# An antibody Fv against a pentapeptide repeat protein

The target is a pentapeptide repeat-containing protein from Microvirga sp. KLBC 81, possibly a single domain of it.

Target sequence: MGAGLSSANLTYADLREANLLSAKLDSADLSNADLRDATLTGASLDNATLTGAFVSAFSRQGWNGPPPGWEVYNDQGRARLRRSDAPPSSPTPQ

Starting heavy (HC) and light (LC) chains, each numbered sequentially: VH: QVQLVESGGGVVQPGRSLRLSCAASGFTVSDYTLHWVRQAPGKGLEWVAIISYLYGLTYYADSVKGRFTISRDNSKNTLHLQMNSLRAEDTAIYYCARAGGLDPKKYGYETMDVWGQGTTVTVSS VL: QSVLTQPPSVSEAPRQRVTISCSGSSSKLERYIVNWYQQFPGKAPKLLIYYNDERPSGVSDRFSGSKSGTSASLAISGLQSEDEAYYYCAAGDGYELYWVFGGGTKLTVL

The two are predicted to dock like this:
């Protein structure tokens, strides 16, 4: 609640049912993190990476849906996040 | 009064198709997770398919994957099960069920709290 | 391979107590939520117990659920002839898009 986690590496973190109310998660790496039933109301996620993060398909409790630029996909019965309209990733860094 | 009523069952030959419908009253289908569950004669309950409240995600039992499709029609307040390439082992009573009418703090949103009375599908030559 | 095992049948005299077990693989059931359903012949299933031990409105307190480790139990006290039915456990972890049912237990009230 109000946690300062900007730029934190939270890859693969188990955050199920975590209280992240108003957390500062800007530029955090939440790739493959488990966010199911976490409270994310008021959290800031500017420039955060959410690729493959797990979200609930059953409850909006503490969750208002994917941030702009992200969409849910079905991974064999699990709701996960991916970039909604990004082109296929380039193998050549710019 | 919350109610689910299935229809569309019948007797069909193997390899044919059937489409089941489940009419909901007393609640809006898009506000709930919905399931199909079947019961073969003299056997127990077998989960078949789900469509989730959020995002409309679907998942299927291995025994029906690739042959069955769950969907909902929000304008008609109905749930459907399209059953293709039917086999004798698909013979069962098919129930639709609503989940998520209970307290979400205790994972009630995943619990099948309302059931229809079922529609019978018989697949025989 | 998730399988929920229930005894095929149990029986007991009226006014006595009976328990119906539900067990699964050690790693899966431990974190799963267990529900119980009652089914009378020719009728649809009815939710009896959810979230391991919670009773929905309208379910008698003669029915109780419990869960410990990889095992869950439904207890029925003060048995009545009206309790004669099939009882199914069902398990899910609260996050995945599916449920697993036990094979069901026929309760006979002697």
């Amino acid at each position: 609640m109000g946690a300062g986690l900007s730029s934190a590496n939270l890859t693969y973190a188990d955050l199920r049912e975590a209280n992240l109310l108003s957390a500062k998660l800007d530029s955090a790496d939440l790739s493959n993190a488990d966010l199911r039933d976490a409270t994310l109301t008021g959290a800031s996620l500017d420039n955060a990476t959410l690729t493959g993060a797990f979200v609930s398909a059953f409850s909006r409790q503490g969750w208002n849906g994917p941030p702009p630029g992200w969409e849910v996909y079905n991974d064999q019965g699990r709701a996960r996040l991916r970039r909604s309209d990004a082109p296929p990733s380039s193998p050549t860094p710019q | 009064q919350v109610q689910l009523v299935e229809s569309g069952g019948g007797v069909v030959q193997p390899g044919r198709s059937l489409r089941l419908s489940c009419a909901a009253s007393g609640f809006t289908v898009s506000d709930y997770t919905l399931h199909w569950v079947r019961q073969a004669p003299g056997k127990g309950l077998e989960w078949v398919a789900i469509i989730s409240y959020l995002y409309g995600l679907t998942y299927y039992a291995d025994s029906v994957k690739g042959r069955f499709t769950i969907s909902r029609d929000n304008s008609k307040n109905t749930l459907h099960l399209q059953m293709n390439s039917l086999r004798a082992e698909d013979t069962a009573i098919y129930y639709c069920a609503r989940a998520g009418g209970l307290d979400p703090k205790k994972y009630g949103y995943e619990t099948m709290d309302v059931w229809g009375q079922g529609t019978t599908v018989t697949v025989s030559s | 391979q998730s399988v929920l095992t229930q005894p095929p049948s149990v029986s007991e005299a009226p006014r006595q107590r009976v328990t119906i077990s539900c067990s699964g693989s050690s790693s899966k059931l431990e974190r799963y939520i267990v529900n119980w359903y009652q089914q009378f012949p020719g009728k649809a299933p009815k939710l009896l117990i959810y979230y391991n031990d919670e009773r929905p409105s309208g379910v008698s307190d003669r029915f109780s659920g419990s869960k410990s480790g990889t095992s869950a139990s439904l207890a029925i006290s003060g048995l009545q002839s009206e309790d004669e039915a099939y009882y199914y456990c069902a398990a899910g972890d609260g996050y995945e898009l599916y449920w697993v049912f036990g094979g069901g237990t026929k309760l006979t009230v002697l």

All structures and outcomes here are computed, and none has been confirmed by experiment.

## The heavy-chain loops

The first mutant is HC Y53R + HC K105S, and predicted binding is up. HC Y53 rests against target F58, whereas the arginine hydrogen-bonds to the F58 backbone, which may outweigh repulsion from nearby target R60. HC K105 only grazes target Q61, and the serine makes no lasting contact. Both edits carry forward, their contributions unseparated.

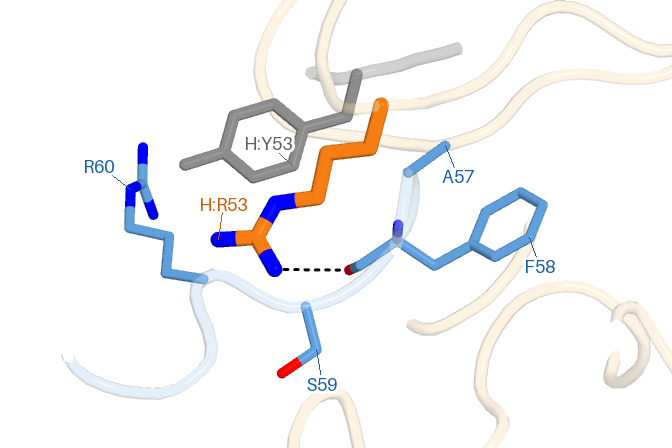
HC Y53R beside target F58 and R60, with the old side chain gray, the new one orange and the target blue. Only one of the repeated predictions is pictured each time, with dashes for its possible hydrogen bonds; the discussion ignores those that don't recur across predictions.

HC L57V + HC Y107M + LC L97V is predicted to reduce binding sharply, and no reliable complex emerges. In the best design so far, HC L57 lies against target N74 and A79, LC L97 against target G77 and R78, and HC Y107 hydrogen-bonds to target E17. The valines may lack the reach, and methionine has no hydroxyl.

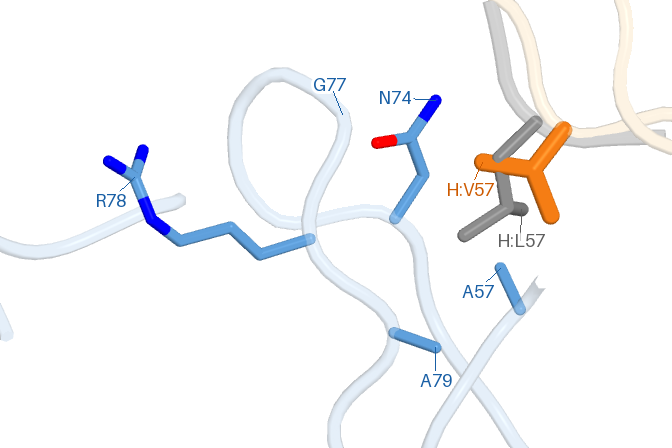
HC L57V, overlaid on the earlier pose, near target N74 and A79.

In silico, the affinity of HC L57F + HC Y107N falls far below that of the best design so far, with no dependable pose. Phenylalanine may crowd target N74 and A79, while asparagine may fall short of target E17. Either edit could be responsible.

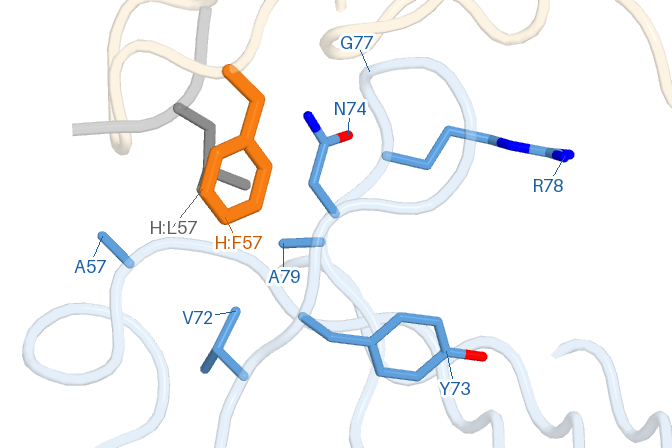
HC L57F near target V72, N74 and A79.

When HC G108Y + LC L29F is introduced, the modelled complex is about as tight as before. Where glycine had no stable contact, the tyrosine meets target D37 and S59, but HC T33 and HC S52 lose target F58, possibly cancelling the gain. LC position 29 stays out of contact. Neither edit is kept.

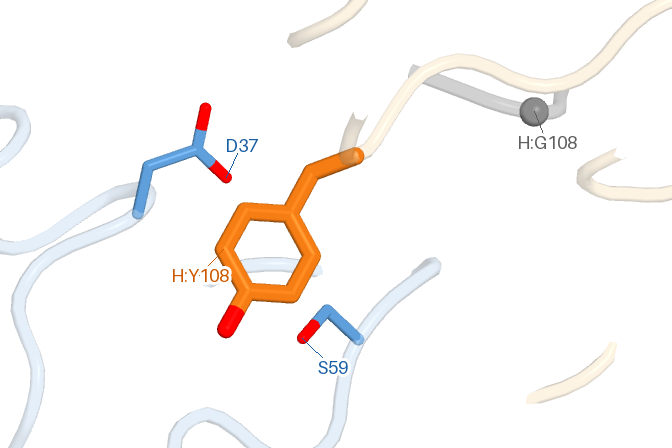
HC G108Y beside target D37 and S59, with the old binder overlaid on the new pose.

For HC T33S + HC R53G, the computed call is that binding is down. Without threonine's methyl group, HC position 33 only brushes target F58, and glycine gives up the arginine's hydrogen bond to that residue. HC L54 also loses its backbone bond to target A57. A looser grip on this target loop plausibly explains the decline.

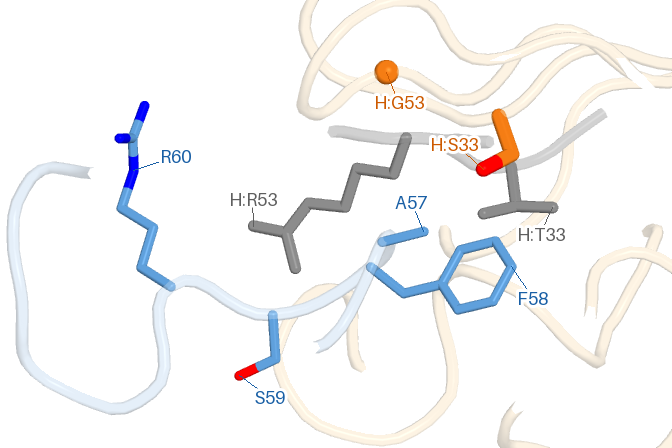
HC R53G and HC T33S near target A57, F58, S59 and R60.

## CDR-L3 and its heavy-chain partners

HC T33S + LC L97Q is predicted to weaken binding greatly, leaving the binder's placement uncertain. HC T33S still allowed a pose in the previous mutant, so suspicion falls on the polar glutamine replacing the leucine against target G77 and R78, though that edit is not tested alone.

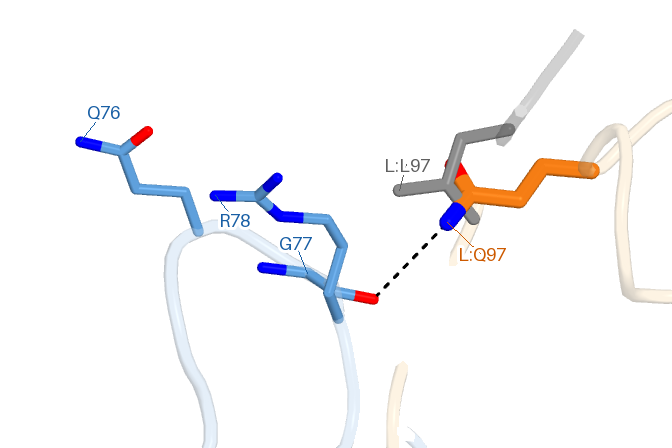
LC L97Q near target Q76, G77 and R78.

The computed affinity of LC Y95D + LC E96Q declines steeply. LC Y95 spreads across target R16, R36 and D37 and hydrogen-bonds to D37. Aspartate forms a salt bridge with R36 but loses the other partners, and LC Q96, like the glutamate before it, only skims the target. One charge pair seems a poor substitute for a broad aromatic contact.

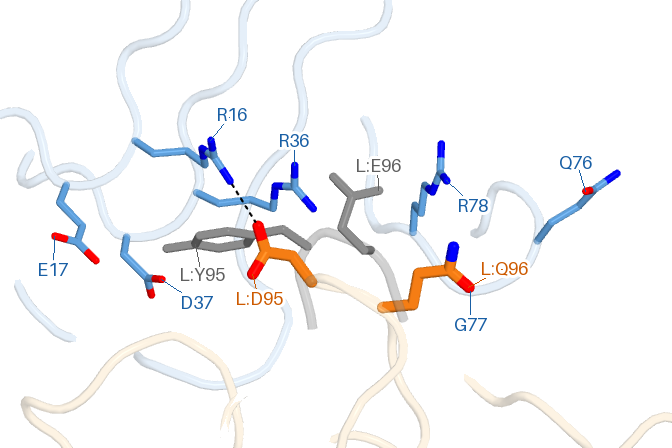
LC Y95D and LC E96Q near target R16, R36, D37 and R78.

With HC R53G + HC Y107H + LC Y95T, the predicted complex is much weaker and has no trustworthy pose. Three tyrosine or arginine side chains shrink or vanish together, putting at risk the bonds to target F58 and E17 and the cover over target R16, R36 and D37.

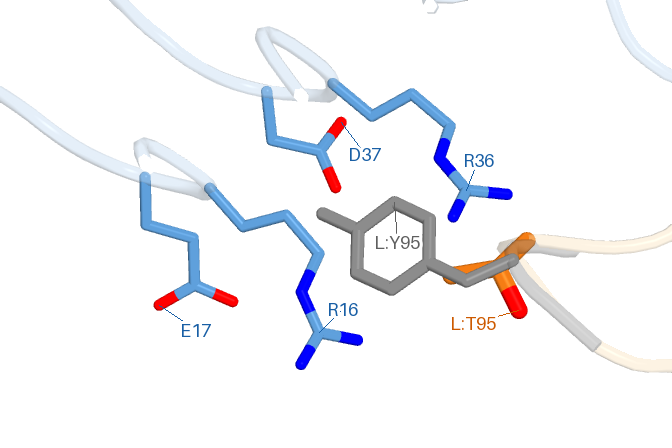
LC Y95T near target R16, E17, R36 and D37.

For HC L57E + LC Y95S + LC E96Y, predicted binding is far down, and the binder cannot be placed with confidence. Glutamate brings a charge to the leucine's spot beside target A79, and serine removes the ring lying across target R16 and R36. LC E96 has little contact to lose, although added bulk there could also matter.

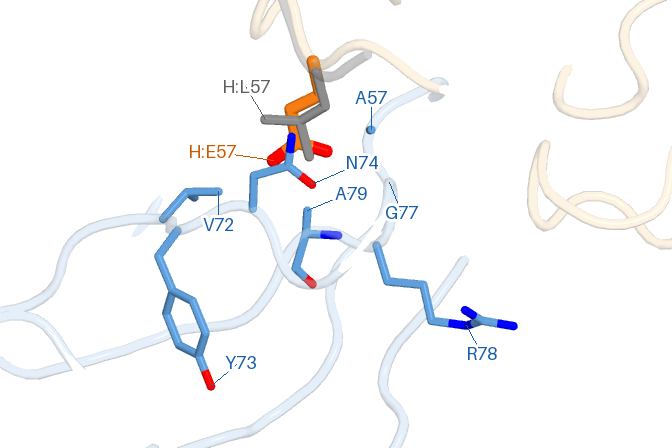
HC L57E, overlaid on the earlier pose, near target V72, N74 and A79.

## CDR-H2 and the surrounding loops

HC S52T + HC Y55R + LC E30G is expected to cut binding severely, with no convincing pose. HC Y55 covers target A57, V72 and A79, a nonpolar patch that probably suits arginine poorly. Threonine adds a branch where HC S52 meets target A57 and F58, while LC E30 has no regular target partner.

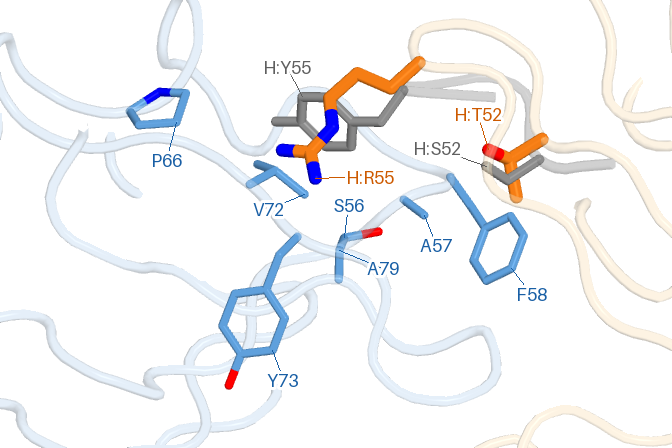
HC Y55R and HC S52T, overlaid on the earlier pose, near target A57, F58, V72 and A79.

In silico, HC L54H + HC Y59H + LC R31W has far lower affinity than the best design so far, and its pose is unresolved. HC L54 nestles against target A57, S59 and R60, and HC Y59 against target Q76 and G77; histidines may fit neither site. Any relief from removing LC R31's positive charge near target R16 does not compensate.

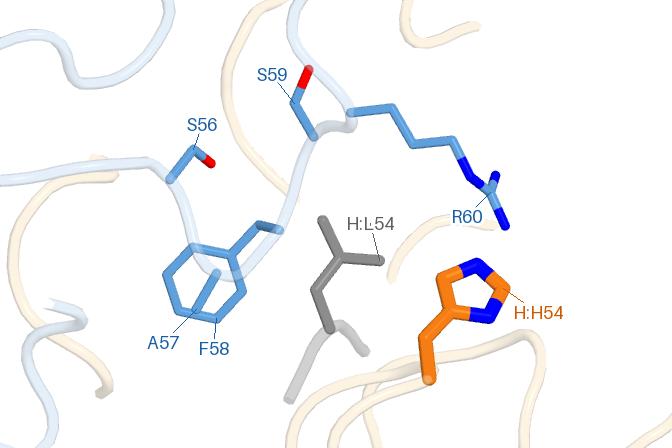
HC L54H, overlaid on the earlier pose, near target A57, S59 and R60.

When HC G56S + HC P104N + LC W99R is introduced, the modelled complex is tighter. None of the old residues holds a steady contact, and of the new ones only LC R99 reaches the target, lightly, at F58. Backbone hydrogen bonds return from HC T58 to target N74 and from LC L97 to target G77, while some other contacts fade, so the benefit may be indirect. All three edits carry forward.

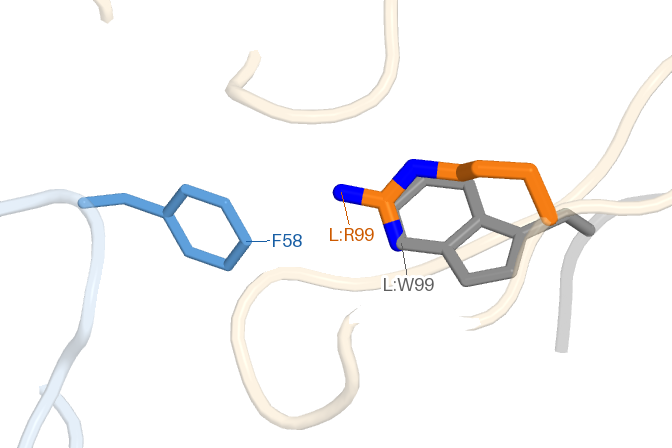
LC W99R beside target F58.

For HC S52T + HC L57P, predicted binding drops heavily and no credible pose remains. HC S52 now only grazes target A57 and F58, while HC L57 sits against target V72 and A79. Proline would shorten that reach and constrain the backbone, though the threonine may share the blame.

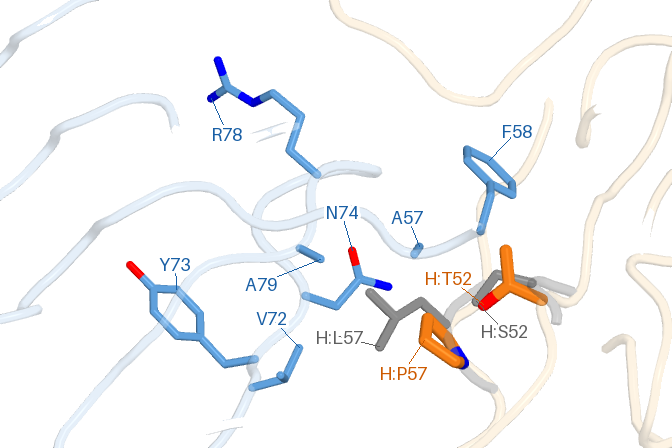
HC L57P and HC S52T, overlaid on the earlier pose, near target A57, F58, V72 and A79.

HC Y32S + LC Y98E is predicted to enhance binding. Neither position has a lasting target contact before or after, so direct contacts do not explain the gain. However, HC D31 gains a salt bridge with target R60 and HC R53 settles against target F58, suggesting a small loop adjustment. Both edits are kept.

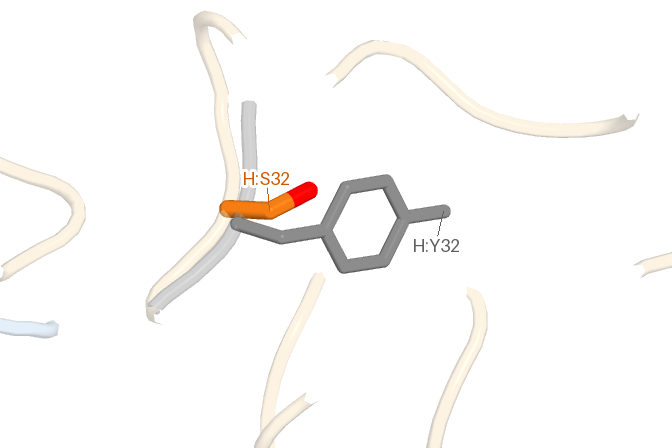
HC Y32S, with no target residue close enough to be drawn.

The computed affinity of HC L54R + LC Y95D falls far below that of the best design so far, without a reliable pose. Arginine replaces a leucine touching target A57 through R60, and may be repelled by R60. Aspartate again removes the LC Y95 ring, along with its current hydrogen bond to target E17.

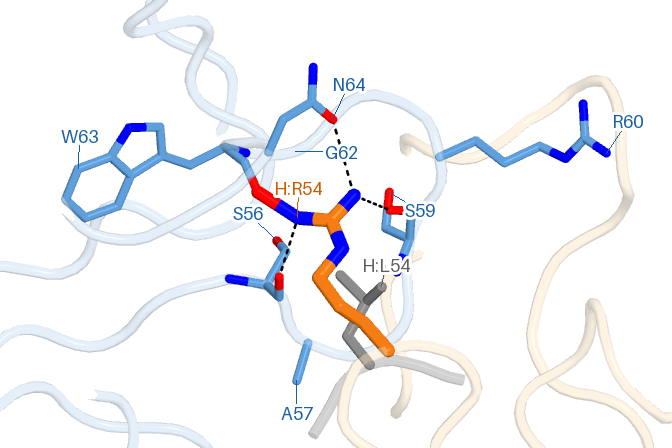
HC L54R near target A57, S59 and R60.

## The whole interface

The best design overall carries HC Y32S + HC Y53R + HC G56S + HC P104N + HC K105S + LC Y98E + LC W99R. It is predicted to bind far better than the start, with a confidently modelled interface.

Final sequences: VH: QVQLVESGGGVVQPGRSLRLSCAASGFTVSDSTLHWVRQAPGKGLEWVAIISRLYSLTYYADSVKGRFTISRDNSKNTLHLQMNSLRAEDTAIYYCARAGGLDNSKYGYETMDVWGQGTTVTVSS VL: QSVLTQPPSVSEAPRQRVTISCSGSSSKLERYIVNWYQQFPGKAPKLLIYYNDERPSGVSDRFSGSKSGTSASLAISGLQSEDEAYYYCAAGDGYELERVFGGGTKLTVL

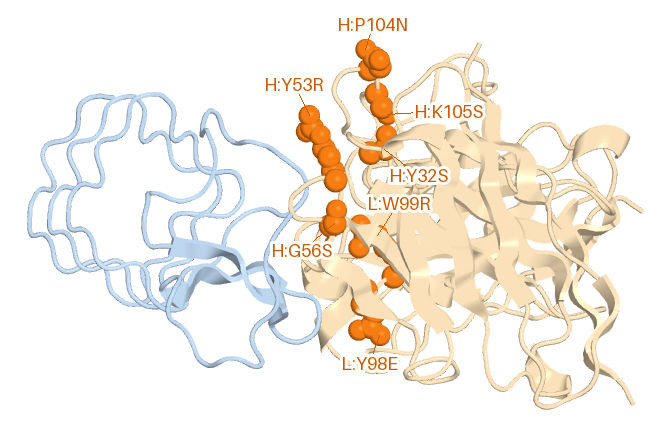
The final complex, with the target pale blue, the binder pale orange and side chains that differ from the start as orange spheres.

The predictions favor surrounding target F58 with HC T33, HC R53, HC L54, HC Y109 and LC L97, with a small serine at HC 52. The arginine bonds to that target residue's backbone, and an acidic HC D31 pairs with target R60. The patch of target A57, P66, V72 and A79 favors aromatic and aliphatic cover from HC Y55 and HC L57. Target Q76 and G77 take the ring of HC Y59, and target R16, E17, R36 and D37 favor the ring and hydroxyl of LC Y95. Backbone hydrogen bonds from HC L54, HC T58 and LC L97 hold target A57, N74 and G77, respectively.

The predictions argue against shrinking LC Y95, replacing the leucines at HC 54, HC 57 and LC 97, or putting charge on the nonpolar patch. Mutants altering HC Y107 also fare poorly, although it has no steady contact in the final complex. Because every mutant combines edits, these preferences remain inferences. Apart from HC Y53R, the retained edits lie at positions with little or no target contact, so the predictions favor preserving the central side chains and adjusting the loops around them.